Side-chain choices for a minibinder against the ribonuclease P protein component

One phenylalanine on the target does double duty: it pairs with a binder strand through its backbone, and it also packs against the residue it pairs with. The target is the ribonuclease P protein component from Fusobacteriales, and its site combines that strand with a hydrophobic sheet face and many lysines and arginines. The 77-residue minibinder extends the sheet and lays helices over its face. All structures and binding changes here are computed, and none comes from an experiment.

Target sequence: MNTLKKNGEFQNIYNLGNKYFGNYSLIFFNKNKLEYSRFGFIASKKVGKAFCRNRIKRLFREYIRLNINKINDNYDIIIVAKKKFGENIEDLKYKDIEKDLNRVFKNSKII

Starting binder: FEEEIKALSPAMQVALMFLMLVFGNPEMKEELEALGVEEDDLDFIYENQETGEIVEFGADSPEMKALRALMRRIVAQ

Structure prediction before any mutation:
């Protein structure tokens, strides 16, 4: 990874346009040159308490597990919970998160 | 910094990528902080698609502390 002193080359690798915001989450994504995809799942303390954050991360991982066969290239993908996710955690089911992430992943052309 | 980054585990490399993209860019930092995503309070889970390996770094873990310090050194250049 180069420093920011090669701004143009940095933008090609870590392009800020390689992000997409959903209702409950956002992603950062880049095609990688590996033989597999790598995933990051993030929930900050401001999203909720540990139980809430752990449930959110499990929902993200469940989405990837159930939809990995639709991802036909190798990516580095980081999925971040927005505060709204924690605020609505008691009303949200997997299907709600699936709908949100399906839109995010389709509009990002990952699936 | 290239050799130092290559020495990181795959999980730490992905976490560093996120930290650099967000907290190495003032505009993105401001945007994500408004959404409640702050540098010092992130829990991180890594998953390797090939092996199914899962690695978790808590916000106060040695791994996250080291990554924040590395990111700050890179940005300071």

1. E38D shortens an acidic residue in the binder loop leading into the first strand, where Glu38 rests against target Lys46. The edit is predicted to be neutral. Asp38 keeps that contact and adds a salt bridge to the same lysine, but an ion pair on a loop may gain little over leaving both charges in water. The starting design remains the running best.

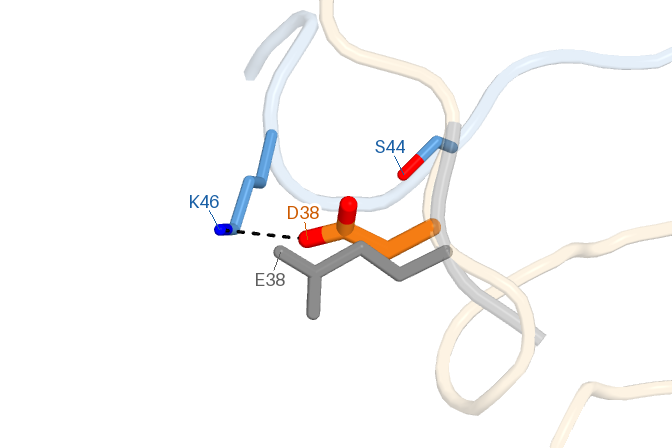
E38D beside target Ser44 and Lys46, with the old side chain in gray, the new one in orange and target residues in blue. These views use one predicted model apiece and draw its polar contacts as dashes; the text counts only contacts that most of the models share.

2. I45T puts a hydroxyl into the binder's first strand, where Ile45 pairs with the backbone of target Phe41 and packs against Phe41 and Lys57. Predicted affinity increases, and this design becomes the running best. Thr45 preserves the pairing and packing with Phe41 and now hydrogen-bonds to Lys57. Threonine probably fits because it keeps the beta-branched shape that strands favor while offering the lysine a polar partner.

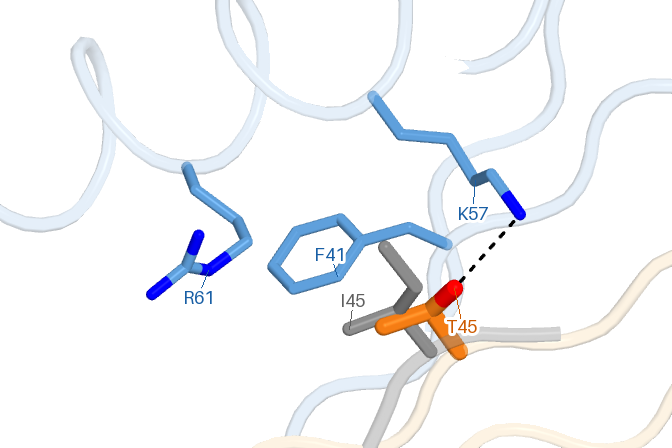
Binder edit I45T with target Phe41, Lys57 and Arg61.

3. D41S removes a charge just before the binder's first strand. Asp41 lies against target Lys45, and their backbones share a hydrogen bond. Computed binding is essentially unchanged, so the edit is dropped. Ser41 makes the same contacts, which suggests that the main chain does most of the work at this position.

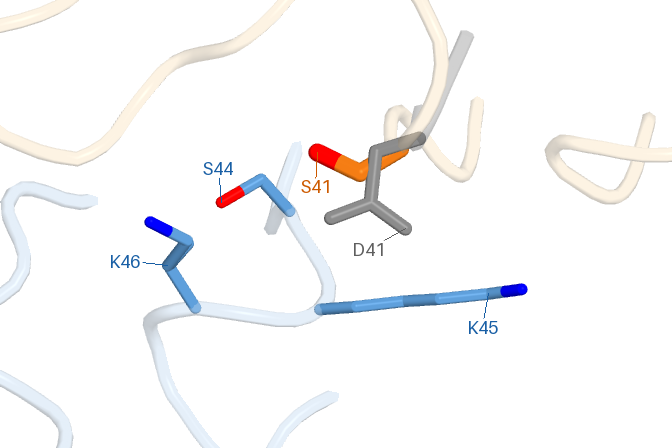
Binder edit D41S with target Ser44, Lys45 and Lys46.

4. Q49E turns an amide into an acid in the loop after the binder's first strand. Gln49 hydrogen-bonds to the backbone of target Ser37 through both main chain and side chain, and touches Ser37, Phe39 and Ile68. Predicted affinity holds about level, and Gln49 stays. Glu49 reproduces those contacts, as its similar shape would allow. The binder also shifts: its Phe18 gains target Arg38, Phe39 and Gly40, its Val14 leaves Arg38 and Ile78, and its Gln13 loses a hydrogen bond to Arg38.

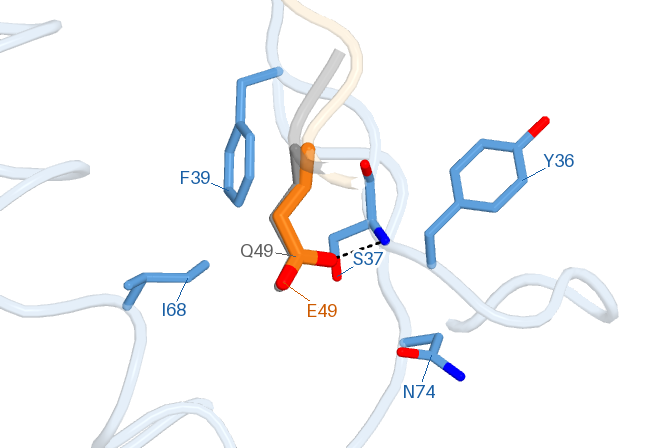
Binder edit Q49E among target Tyr36, Ser37, Phe39, Ile68 and Asn74.

5. D41N replaces binder Asp41, which packs and pairs backbones with target Lys45, with its uncharged counterpart. This is predicted to be neutral and is not carried forward. Asn41 retains both interactions and also touches target Ser44, while binder Val37 loses contact with target Val80. As with serine, the charge looks dispensable while the backbone bond survives.

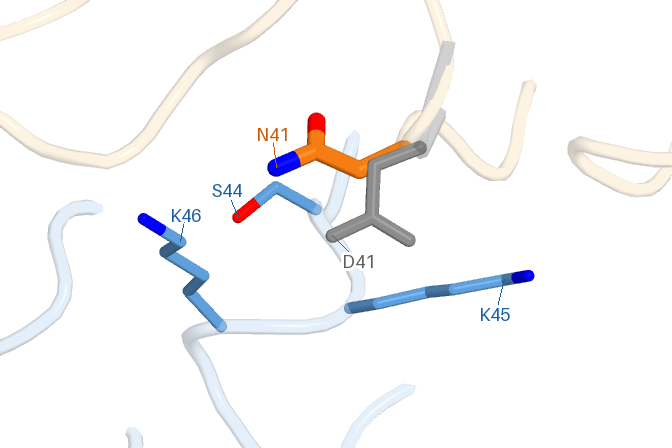
Binder edit D41N with target Ser44, Lys45 and Lys46.

6. G36I adds a branched side chain to the loop after the binder's third helix, where the backbone of Gly36 hydrogen-bonds to target Ser44. The edit is predicted to destabilize the complex, so glycine is kept. Ile36 meets target Lys46 and Lys83, but the Ser44 bond is gone and the binder shifts, with the same changes around its Gln13, Val14 and Phe18 as in design 4. That shift carried no predicted cost earlier, so a likelier cause is the lost bond, or a loop shape that glycine adopts more easily than isoleucine.

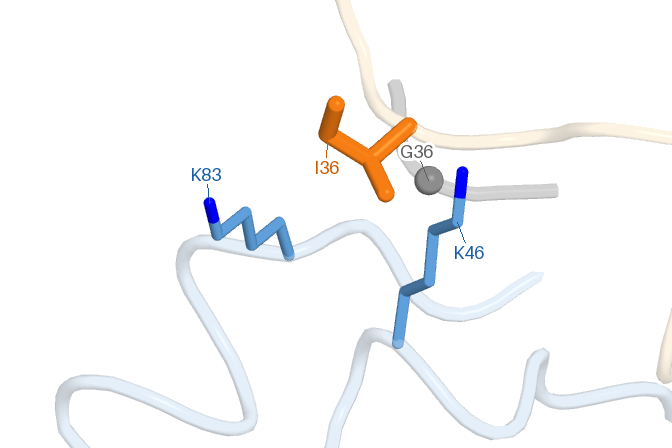
Binder edit G36I with target Lys46 and Lys83.

7. L42V trims a residue in the binder's first strand, where Leu42 contacts target Ile42 and Ser44. The change is computed to be favorable and joins I45T in the running best. Val42 holds both neighbors and adds target Ala43. Valine's strand preference and compact shape may let the paired strands sit together more snugly. The contact changes around binder Gln13, Val14 and Phe18 recur, but having accompanied both a neutral and a deleterious prediction, they are a poor explanation for this gain.

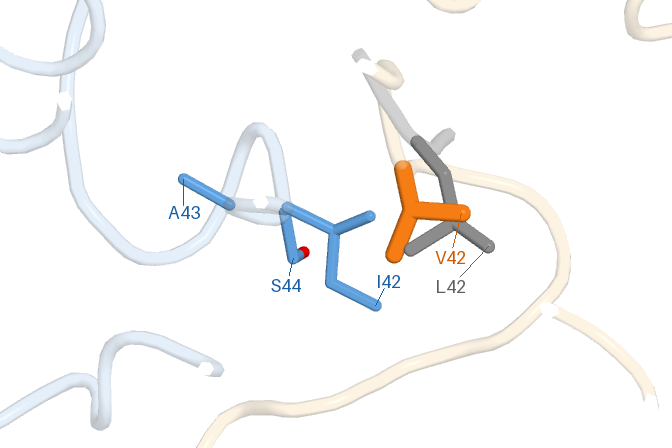
Binder edit L42V against target Ile42, Ala43 and Ser44.

8. L21Q makes a position on the binder's second helix polar. In the running best, Leu21 sits against target Ile13 and Ile78. The edit is expected neither to enhance nor to reduce affinity, and leucine stays. Gln21 keeps Ile78, gives up Ile13 and hydrogen-bonds to target Asn30. Binder Met17, Phe18 and Met20 lose their contacts with target Asp76, Ile77 and Tyr14, respectively. The new polar bond may roughly offset the lost packing.

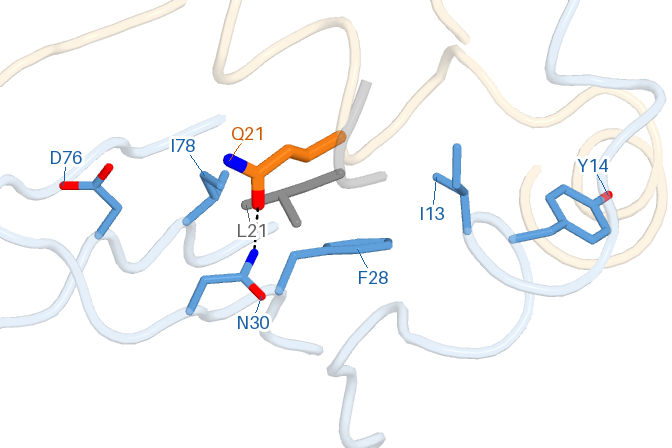
Binder edit L21Q among target Ile13, Tyr14, Phe28, Asn30, Asp76 and Ile78.

9. Q49L places a hydrophobic side chain at binder Gln49, which in the current model leans on target Ser37 and Phe39. Predicted affinity is about the same, leaving the running best as it is. Leu49 contacts target Ile64, Arg65 and Ile68 instead, and binder Glu47 picks up a salt bridge to Arg65. The loop seems to exchange one patch for another of similar value.

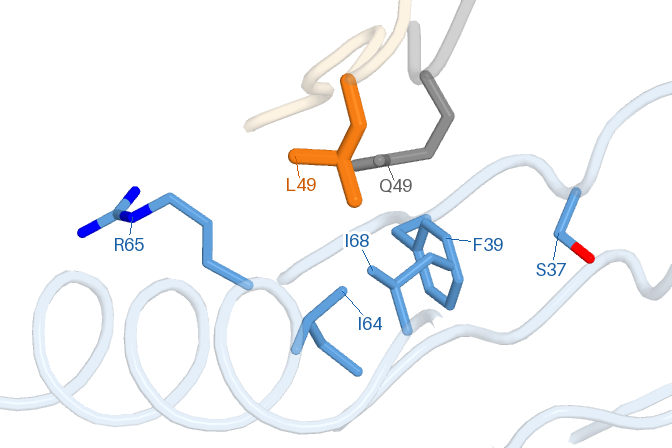
Binder edit Q49L with target Ser37, Phe39, Ile64, Arg65 and Ile68.

10. M20K brings a positive charge to the binder's second helix, where Met20 touches target Phe10 and Tyr14. The substitution is predicted to be neutral and is set aside. Lys20 finds no lasting partner on the target, and binder Ile5 also parts from Phe10. These aromatic contacts apparently contribute little, since they can go without an evident penalty.

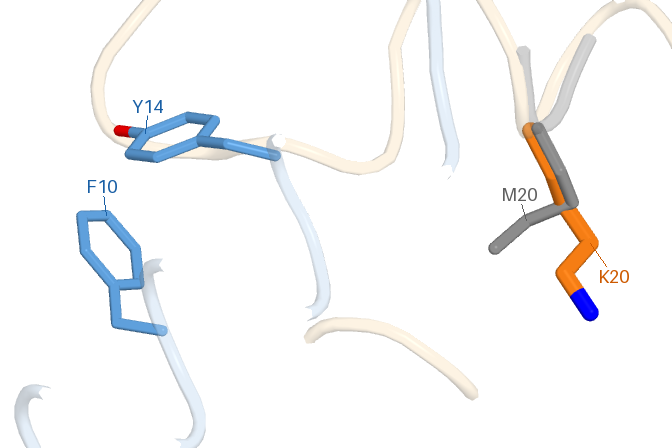
Binder edit M20K with target Phe10 and Tyr14.

11. F44M exchanges a rigid ring for a flexible chain in the binder's first strand, where Phe44 packs against target Ile42. The edit is predicted to stabilize the complex, and the running best now carries I45T/L42V/F44M. Met44 still contacts Ile42. Elsewhere, binder Val14 regains target Arg38 and binder Glu56 forms a salt bridge with target Lys57, while binder Val22 and Phe23 leave Ile42 and binder Phe18 leaves target Ile77. Methionine may fit the space more easily and let its neighbors settle, though these mixed changes single out no cause.

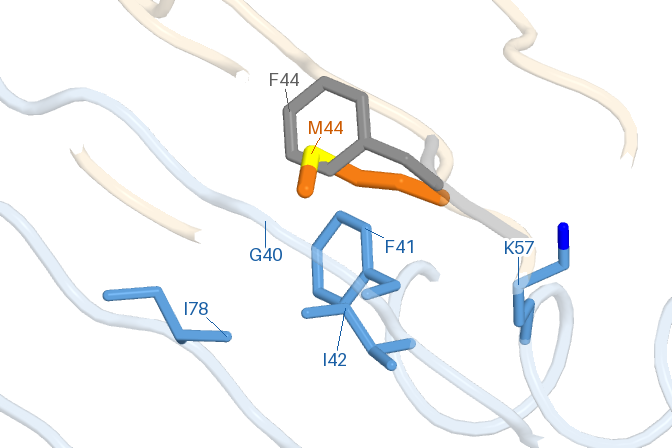
Binder edit F44M among target Gly40, Phe41, Ile42, Lys57 and Ile78.

12. D41N returns in a different setting. Binder Asp41 still packs and pairs with target Lys45, but now it also hydrogen-bonds to Ser44, makes a further bond to the Lys45 backbone and forms a salt bridge with Lys46. The computed effect is neutral, and aspartate remains. Asn41 keeps only the packing and main-chain pairing with Lys45. Target Ala43 also loses its packing with binder Val42 and its bond to the side chain of binder Asp43. The richer polar network therefore seems to add little beyond the backbone pairing.

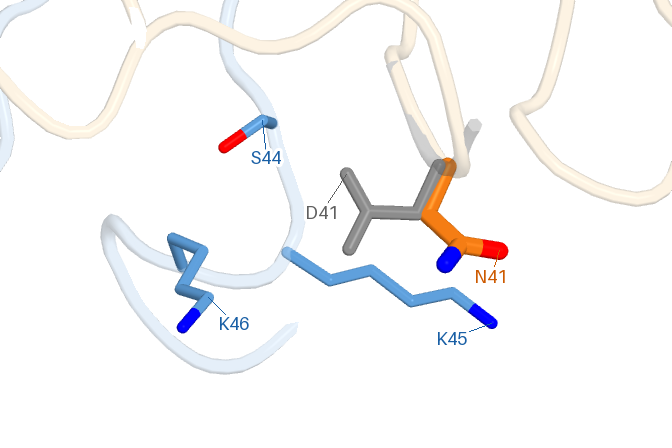
Binder edit D41N alongside target Ser44, Lys45 and Lys46.

13. E50V swaps an acid for a small hydrophobic residue in the loop between the binder's strands, where Glu50 lies against target Tyr36. Predicted affinity decreases, and the edit is discarded. Val50 still touches Tyr36. Farther away, binder Asp41 loses its salt bridge to target Lys46, and the side chain of binder Asp43 loses its bond to the target Ala43 backbone. Both losses were tolerated in design 12, so the contacts do not explain the result. Valine may suit this loop poorly, or the negative charge here may help against a basic target.

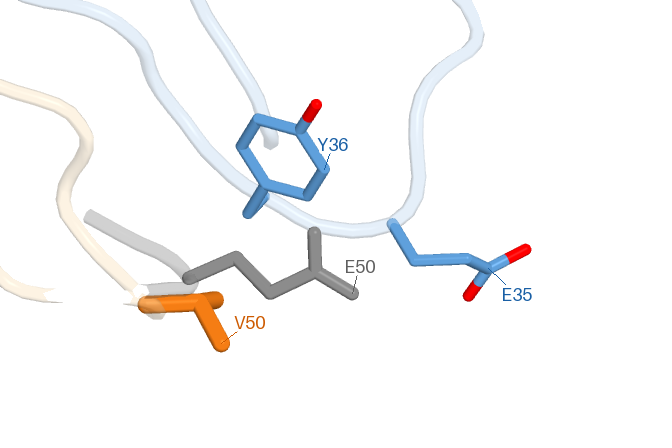
Binder edit E50V with target Glu35 and Tyr36.

14. M17L introduces a branched side chain on the binder's second helix, where Met17 contacts target Glu9 and Ile13. No appreciable change in affinity is predicted, so methionine is retained. Leu17 touches target Phe10 instead, and binder Glu38 and Asp41 both lose their salt bridges to target Lys46. This agrees with earlier signs that ion pairs with that lysine are worth little.

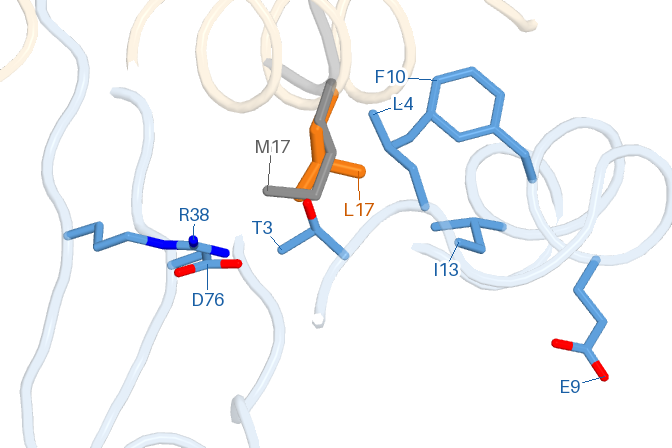
Binder edit M17L with nearby target residues including Glu9, Phe10 and Ile13.

15. I54V removes one carbon from a side chain on the binder's second strand, where Ile54 rests on target Arg61. The edit is computed to be neutral, and the running best stands. Val54 reaches the same arginine, so the extra carbon is probably not needed for that contact.

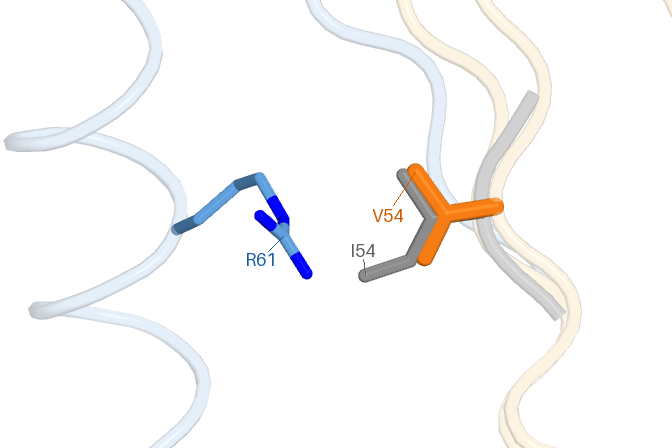
Binder edit I54V beside target Arg61.

16. I74L changes the branching of a residue in the binder's fourth helix, where Ile74 has no persistent contact with the target. Predicted affinity stays roughly where it was, and the edit is not kept. Leu74 does reach target Phe10, but as in design 10, contact with this ring seems to make little difference.

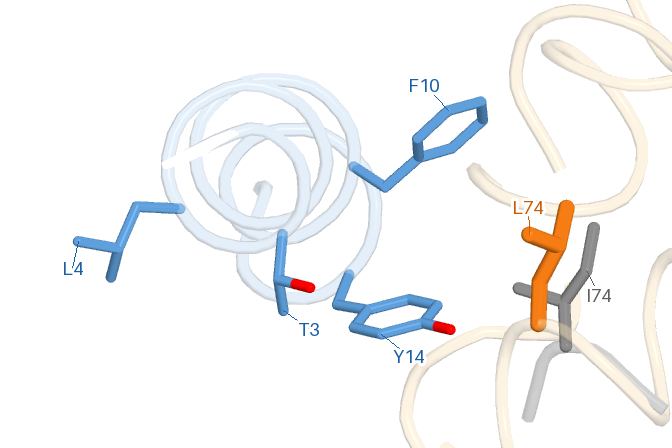
Binder edit I74L with target Thr3, Leu4, Phe10 and Tyr14.

The best design overall is design 11, carrying L42V/F44M/I45T. Its predicted binding is far better than that of the starting design, and its interface is modelled with confidence. Each edit was favorable in the calculations when added singly to the running best, and all lie in the strand that pairs with the target.

Final binder: FEEEIKALSPAMQVALMFLMLVFGNPEMKEELEALGVEEDDVDMTYENQETGEIVEFGADSPEMKALRALMRRIVAQ

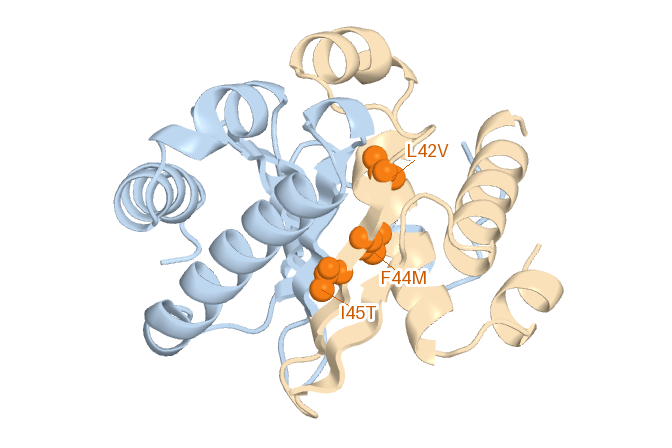
The final complex, with the target in pale blue, the binder in pale orange and the side chains that differ from the start as orange spheres.

The predictions favor a binder built around strand pairing. The backbones of binder Gln49, Glu47, Thr45, Asp43 and Asp41 bond to target Ser37, Phe39, Phe41, Ala43 and Lys45, respectively. Along this strand, the preferred side chains are a compact, beta-branched valine at 42, a flexible methionine at 44 against target Ile42, and a threonine at 45 that can both pack with target Phe41 and hydrogen-bond to Lys57.

Around the strand, the model places acids opposite the target's basic residues: binder Asp43 with Arg53 and Lys57, Glu47 with Arg61, and Glu56 with Lys57. Hydrophobic binder residues Phe18, Val22, Met28, Leu35 and Val37 cover the sheet face formed by target Phe21, Phe28, Ile78 and Val80. None of these binder positions was edited, so their value is inferred from contacts alone.

Binder positions 17, 20, 21, 38, 41, 49, 54 and 74 tolerate the replacements tried, and extra contacts with target Lys46 or Phe10 bring no clear predicted gain. What the predictions disfavor is a beta-branched hydrophobic residue at loop position 36 or 50, so keep the glycine and the glutamate there.